Engineer: Which surface does this minibinder cover? The target is a transthyretin-like family protein from Bursaphelenchus.

Target sequence: MFVSSQKEQTVGITGRFYCGKDPFPNASVSLVNKNKIGMYDTLDTVKSTENGTFEVKGTINSVFGMDAKVNVAHDCDRQLPCQRTFFFFVPSKYVTRSGDVDRWFELGDLNLEVI

Starting binder: MTYQQVIQLFIKNGIFSNGKDIDFDKMSDKELEELAKKVDDPKEALKVVKAEKKADKEYDKKRQ

Predicted structure:
Amino acid sequence: MFVSSQKEQTVGITGRFYCGKDPFPNASVSLVNKNKIGMYDTLDTVKSTENGTFEVKGTINSVFGMDAKVNVAHDCDRQLPCQRTFFFFVPSKYVTRSGDVDRWFELGDLNLEVI
Amino acid sequence: MTYQQVIQLFIKNGIFSNGKDIDFDKMSDKELEELAKKVDDPKEALKVVKAEKKADKEYDKKRQ
């Protein structure tokens, strides 16, 4: 029970997107975890707010350490229907062994215009 | 420079291109050095990534 009942692991990420000088809404932010077999499971997907902010949070229940990655899709300054994507990894120190976020990963302000 | 600023710099320079999986925890120092050369201030970026990687390993040990 003790060994097998572990183990909630939670990560939370915040940030704010701009497109040039303006806050950028509706960028899609997906938090995923790479499971043991090498496939990504989506934990949460959100869209940036009208003020450009986002907050994405996810929890897994696994004896294996969380391997968190954030994917972003947006069409800042793009001729329709094109979208651009990028991603980044979240260091393990931001992973909390509980159902709550202890330490948020703050991406900061990011201008999508050049991405 | 903060780790978050280095991450933004890597994003800006296309280092995290879609379809290429990069995991700092599994990269050697040499691989990190080659990655850092792709940004405007490679020495500073490398210093920050190495410090974060070391901090992550120490955190993981305490968490066992």

Analyst: It covers strands rich in phenylalanine and a short helix nearby. Binder helix 1 lies against the target's F86, F88, F105 and L110, a loop reaches its F87, K34 and Y40, and helix 3 meets its P91, S92 and K93. All structures and effects on binding here are computed, with nothing measured.

Engineer: What does the binder mutation D56Y do in helix 3?

Analyst: It is predicted to be harmless. The ring rests on target K93, whereas aspartate touched P91, and binder D60 loses its hydrogen bond to target S92. With no net gain, the start remains the running best.

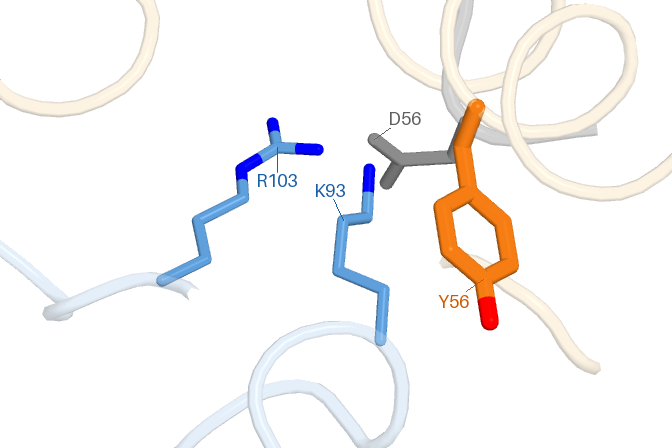
D56Y near target K93 and R103, with the old binder laid onto the new pose; old side chains are gray, new ones orange and target residues blue. Throughout, dashed lines are the polar contacts of just the one model drawn; some don't hold up in repeat predictions, and the text doesn't count them.

Engineer: And I22S, in the loop?

Analyst: Predicted affinity holds steady. Either side chain only grazes target F87 and F89, so there seems little to lose here. Isoleucine stays.

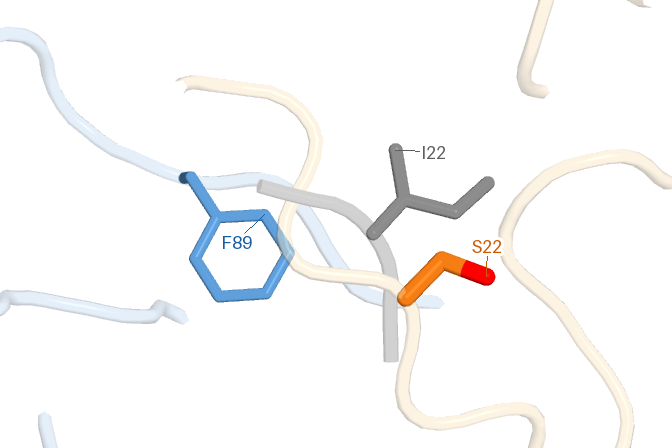
I22S beside target F89.

Engineer: What about Q4E with N18D?

Analyst: The pair is expected to make little difference and is left behind. In helix 1, glutamate keeps glutamine's hydrogen bond to target Y94 and contact with F105. The loop's D18 gains hydrogen bonds to target T85, perhaps offset by binder D56 and D60 losing their contacts.

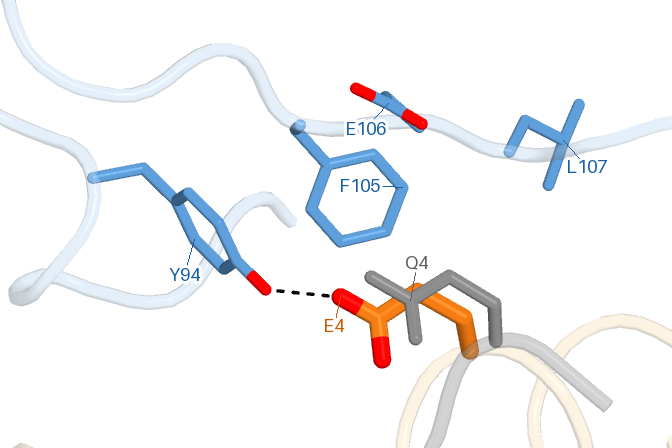
Q4E among target Y94, F105, E106 and L107.

Engineer: How does D21N with D60T fare?

Analyst: Predicted affinity increases, making this the running best. In the loop, N21 gives up aspartate's salt bridge to target K34 and hydrogen bond to Y40. In helix 3, T60 loses the hydrogen bond to target S92. These losses do not explain the gain.

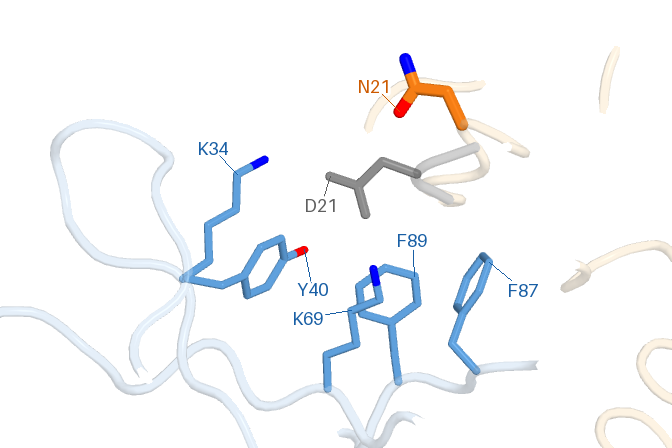
D21N with target K34, Y40, K69, F87 and F89.

Engineer: Next come Y3F, K12A, K26H and E52S.

Analyst: They are expected to hurt badly and are dropped. No reliable binding arrangement emerges. Previously, binder Y3 touched target P91 and F105, K12 touched L110 and I115, K26 sat near the like-charged K34, and E52 formed a salt bridge with K93. Losing that bridge could matter, but no mutation is isolated.

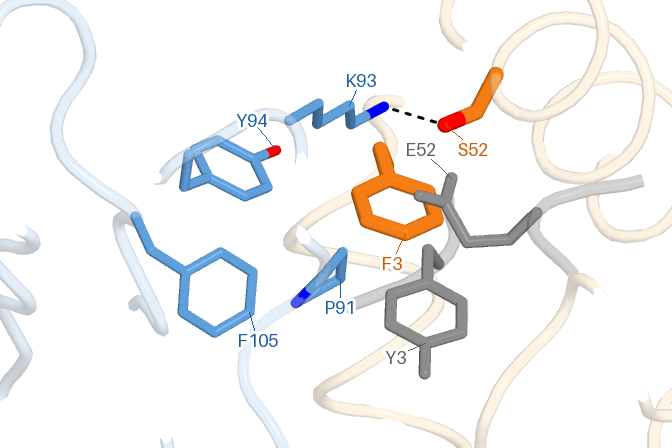
Y3F and E52S with target P91, K93, Y94 and F105.

Engineer: What happens with F16Y and D56E?

Analyst: Predicted affinity decreases, so neither is kept. The binder shifts, and its loop residue 16 trades a backbone hydrogen bond and packing with target F87 for contacts with R84, T85 and F86. E56 keeps aspartate's bonds to target S92 and reaches F89 and P91. The added hydroxyl or the longer acid may upset the fit.

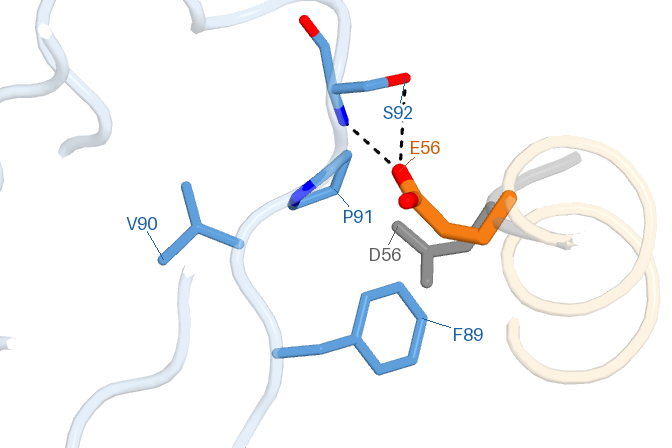
D56E by target F89, V90, P91 and S92, with the old binder laid onto the new pose.

Engineer: And Y3F, N21D, D23N and R63Q together?

Analyst: This candidate is predicted to be very helpful and becomes the running best. Binder F3 keeps tyrosine's contacts with target P91 and F105. The restored D21 forms salt bridges with target K34 and K69 and a hydrogen bond to Y40. N23 hydrogen-bonds to target D67, where aspartate had no stable partner, and both loop residues lean on target F89. Q63 removes a positive charge beside target R97. Better charge matching is a plausible cause, though the credit belongs to the set.

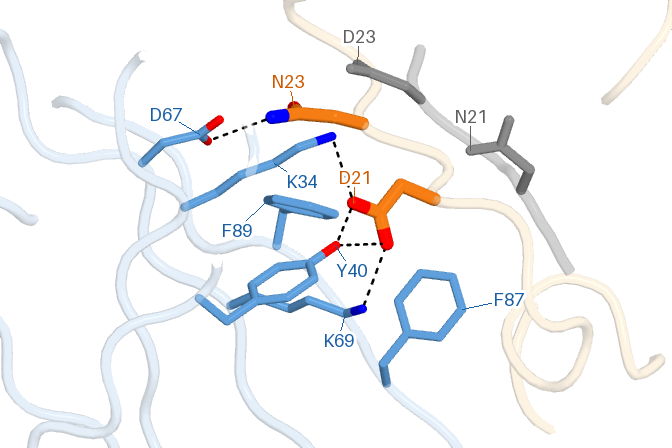
N21D and D23N with target K34, Y40, D67, K69, F87 and F89.

Engineer: What of F3Y, V6L, I7V and F16G?

Analyst: Predicted affinity decreases sharply, and the set is discarded. In helix 1, Y3 and V7 keep their predecessors' partners, and position 6 still has none. G16 retains the backbone hydrogen bond to target F87 but has no ring to cover F87 and F88. That lost nonpolar packing is a likely contributor.

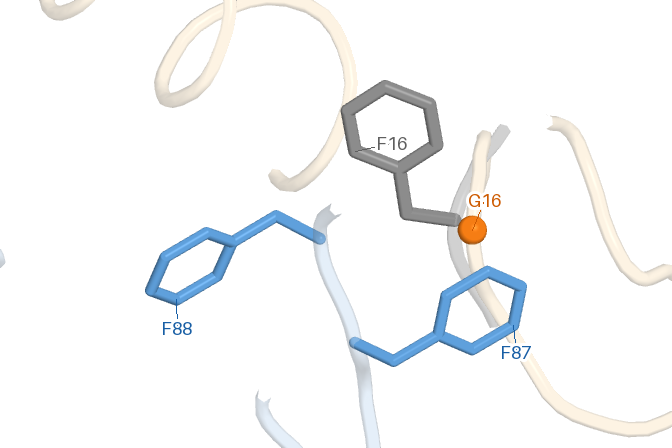
F16G beside target F87 and F88.

Engineer: Does I22M alone change anything?

Analyst: It is expected to hurt greatly, so isoleucine stays. I22 now sits against target F87, which methionine only brushes. Binder D21 also loses its bridge to target K69, and S17 its hydrogen bond to the T85 backbone. Isoleucine may brace this version of the loop, although serine was tolerated in the starting design.

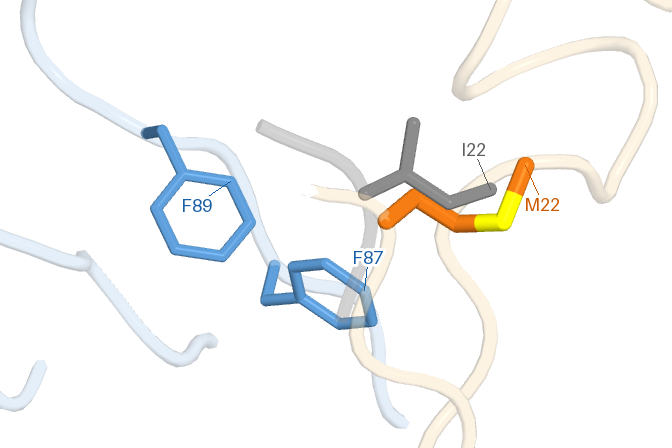
I22M near target F87 and F89.

Engineer: How about I11V with D21S?

Analyst: The pair is predicted to be very harmful and is set aside. In helix 1, the smaller V11 keeps target F86 and L110 but swaps I115 for L112. S21 loses aspartate's salt bridges and its bond to target Y40. The binder shifts, and its F16 leaves target F87 and F88, suggesting that these anchors depend on one another.

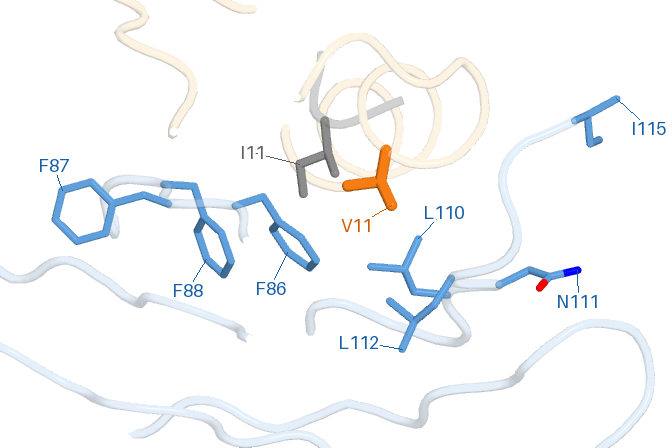
I11V with target F86, F87, F88, L110, N111, L112 and I115.

Engineer: The next candidate has I11L, I22F, D25G and Y59I.

Analyst: Predicted affinity decreases steeply, and none is retained. Binder L11 loses target L110, while F22 and I59 keep the old packing partners and G25 gives up only a faint touch on target S92. Binder F16 also loses target F88. Shape may matter as much as hydrophobicity, but the cause is unresolved.

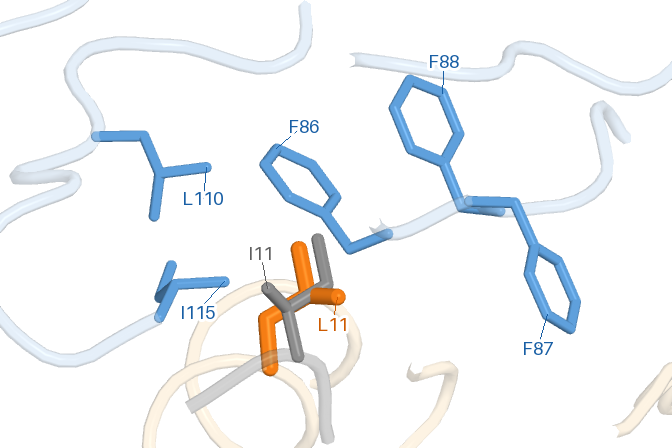
I11L among target F86, F87, F88, L110 and I115.

Engineer: And N18R, in the loop?

Analyst: It is predicted to be harmless, without displacing the running best. Neither side chain holds on to the target, which probably explains the tolerance.

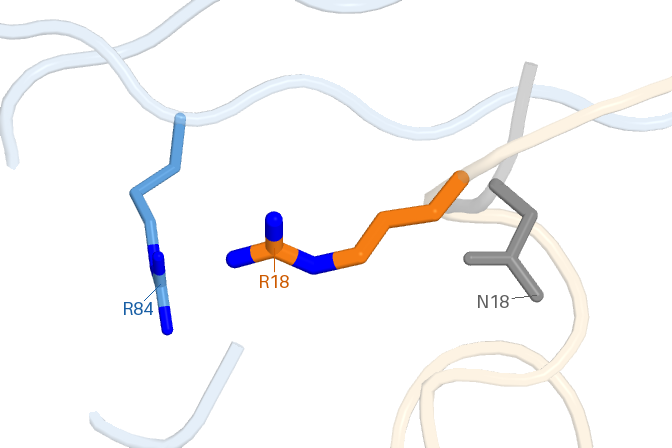
N18R near target R84.

Engineer: What do D21A, N23G, L32K and E52F do?

Analyst: They are expected to hurt severely and go no further. The binder finds no dependable placement. The mutations remove side chains that paired with target K34, K69, Y40, D67 and K93. Binder L32, in helix 2, had no lasting target contact, though a lysine there might disturb the fold.

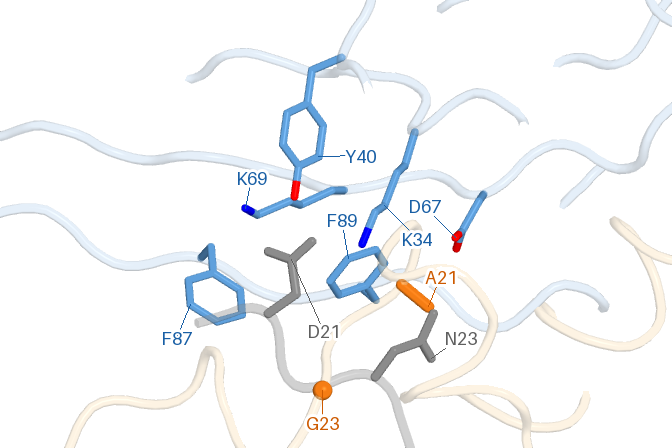
D21A and N23G laid onto the earlier design's pose, with target K34, Y40, D67, K69, F87 and F89.

Engineer: What about F3L, S17R, D21S and D25I?

Analyst: A large decrease in predicted affinity rules them out. Binder L3 keeps target P91 but loses F105. R17 trades serine's bond to the target's T85 backbone for one to I115, and brings positive charge near R84. S21 keeps the bond to target Y40 without the salt bridges, and I25 has no stable partner. Poorer packing and charge matching may both contribute.

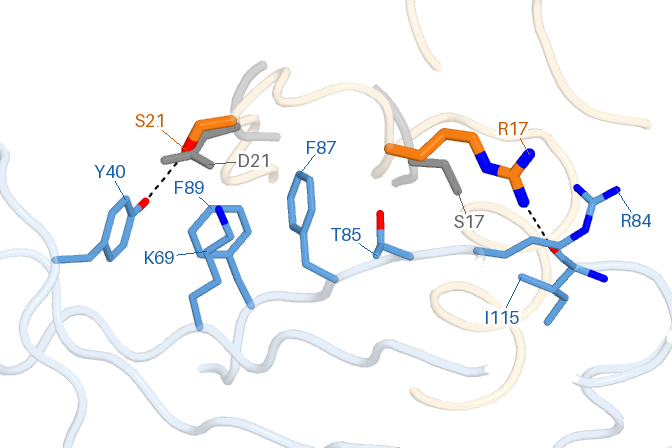
D21S and S17R with target Y40, K69, R84, T85, F87, F89 and I115.

Engineer: And N23G, D25I, K26M and D56K?

Analyst: This set is predicted to be very harmful and is not adopted. The modelled placement is unreliable. Binder D25 and K26 had only glancing contacts, but N23 bonded to target D67, and D56 accepted hydrogen bonds from the backbone of S92 and K93. A lysine side chain cannot do that, which may be part of the cost.

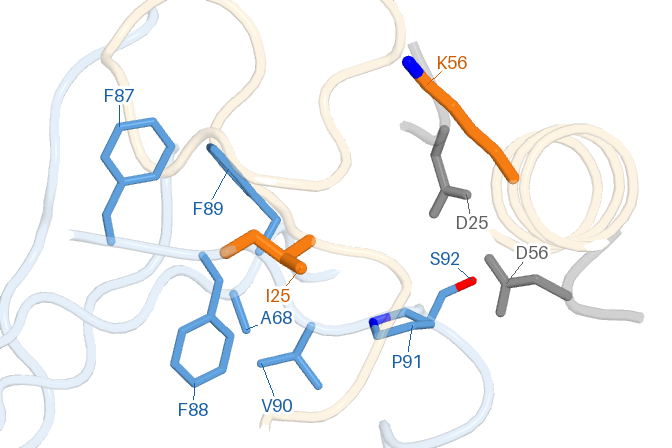
D56K and D25I laid onto the earlier design's pose, with target A68, F87, F88, F89, V90, P91 and S92.

Engineer: What does T60D do by itself?

Analyst: It is expected to help, and becomes the running best. Threonine hardly reached target S92, whereas aspartate hydrogen-bonds to it. Binder E52 gains packing against target K93, and Y59 a bond to the V95 backbone. Aspartate seems to seat helix 3 better here, although the earlier pair that removed it also improved the prediction.

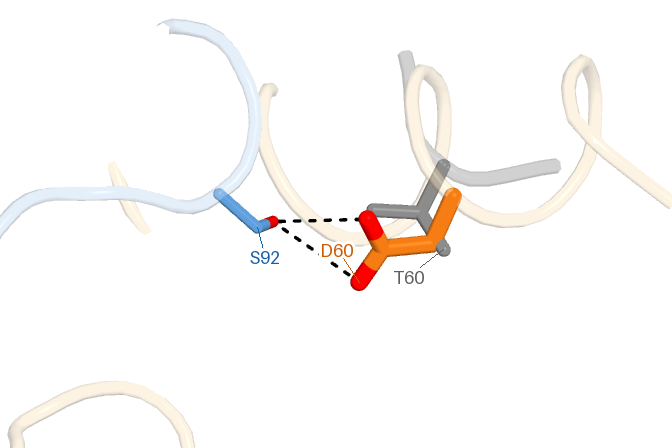
T60D beside target S92.

Engineer: How do F16L, K20A, N23D and E52Y fare?

Analyst: Predicted affinity decreases markedly, so the running best stands. Binder L16 keeps target F87 but loses F88, while A20 settles against F87. D23 loses the bond to target D67, as might be expected between two acids, and Y52 loses the bridge to target K93. Binder D21 also parts from target K34 and Y40.

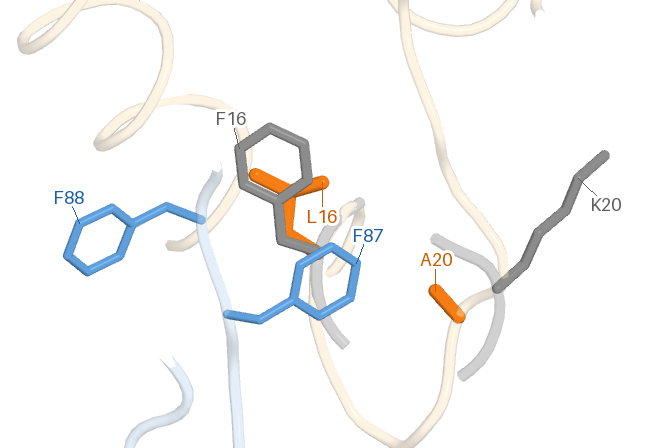
F16L and K20A with target F87 and F88.

Engineer: What about F3L, E52V, Y59E and D60N?

Analyst: They are expected to hurt a great deal and are not kept. Binder L3 loses target F105. In helix 3, V52 loses the bridge to target K93, E59 loses tyrosine's packing and its bond to the V95 backbone, and N60 no longer bonds to S92. That helix appears to lose much of its grip.

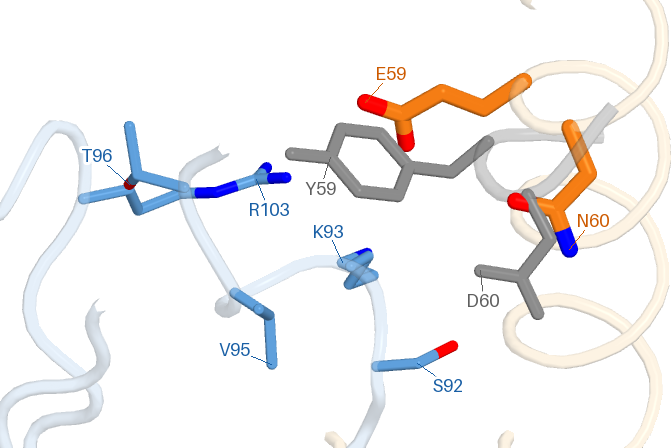
Y59E and D60N with target S92, K93, V95, T96 and R103.

Engineer: And I22R with D25Y?

Analyst: The pair is predicted to be strongly harmful and is dropped. Binder Y25 gains packing against target P91, but R22 only skims F87, where isoleucine was seated, and binder S17 loses its bond to target T85. A long, flexible side chain may support the loop poorly, as with methionine, though Y25 could share the blame.

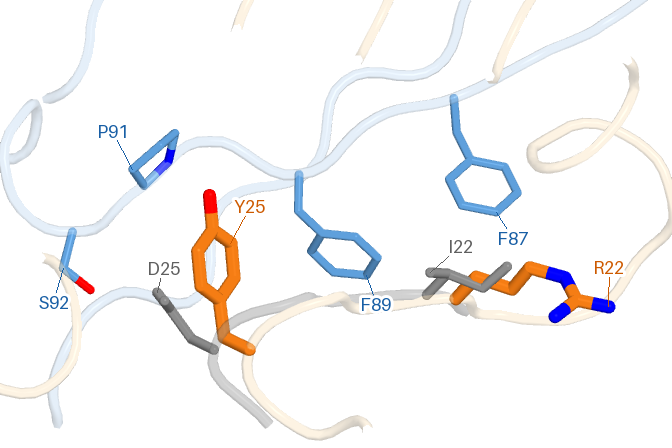
D25Y and I22R with target F87, F89, P91 and S92.

Engineer: Which design is best overall?

Analyst: The T60D candidate, with a confidently modelled interface and much higher predicted affinity than the start. Positions 21 and 60 have returned to aspartate, leaving Y3F, D23N and R63Q as the net mutations.

Final binder: MTFQQVIQLFIKNGIFSNGKDINFDKMSDKELEELAKKVDDPKEALKVVKAEKKADKEYDKKQQ

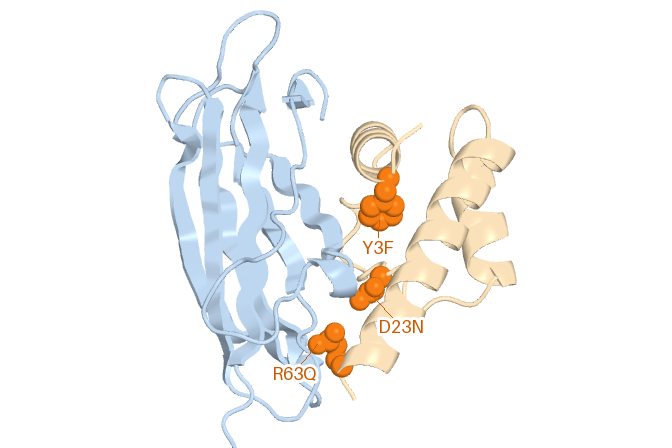
The final complex, with the target pale blue, the binder pale orange and side chains that differ from the start as orange spheres.

Engineer: So what does this target want from a binder?

Analyst: The predictions favor nonpolar cover for its hydrophobic surface: binder F3 on target P91 and F105, I7 on F88, I11 on F86, L110 and I115, and F16 and I22 on F87. Binder Q4, Q8 and S17 add hydrogen bonds, as does the backbone of F16.

Around that patch, they favor binder acids at 21 and 52 facing the target's lysines, and neutral amides at 23 and 63 near its D67 and R97. Short acids at binder 56 and 60, with tyrosine at 59, suit the target's stretch from S92 to V95. Binder position 18 is tolerant.

They disfavor methionine at binder 22 and, less certainly because those mutations came in groups, replacing F16 or I11, stripping the acid from 52, or placing like charges together.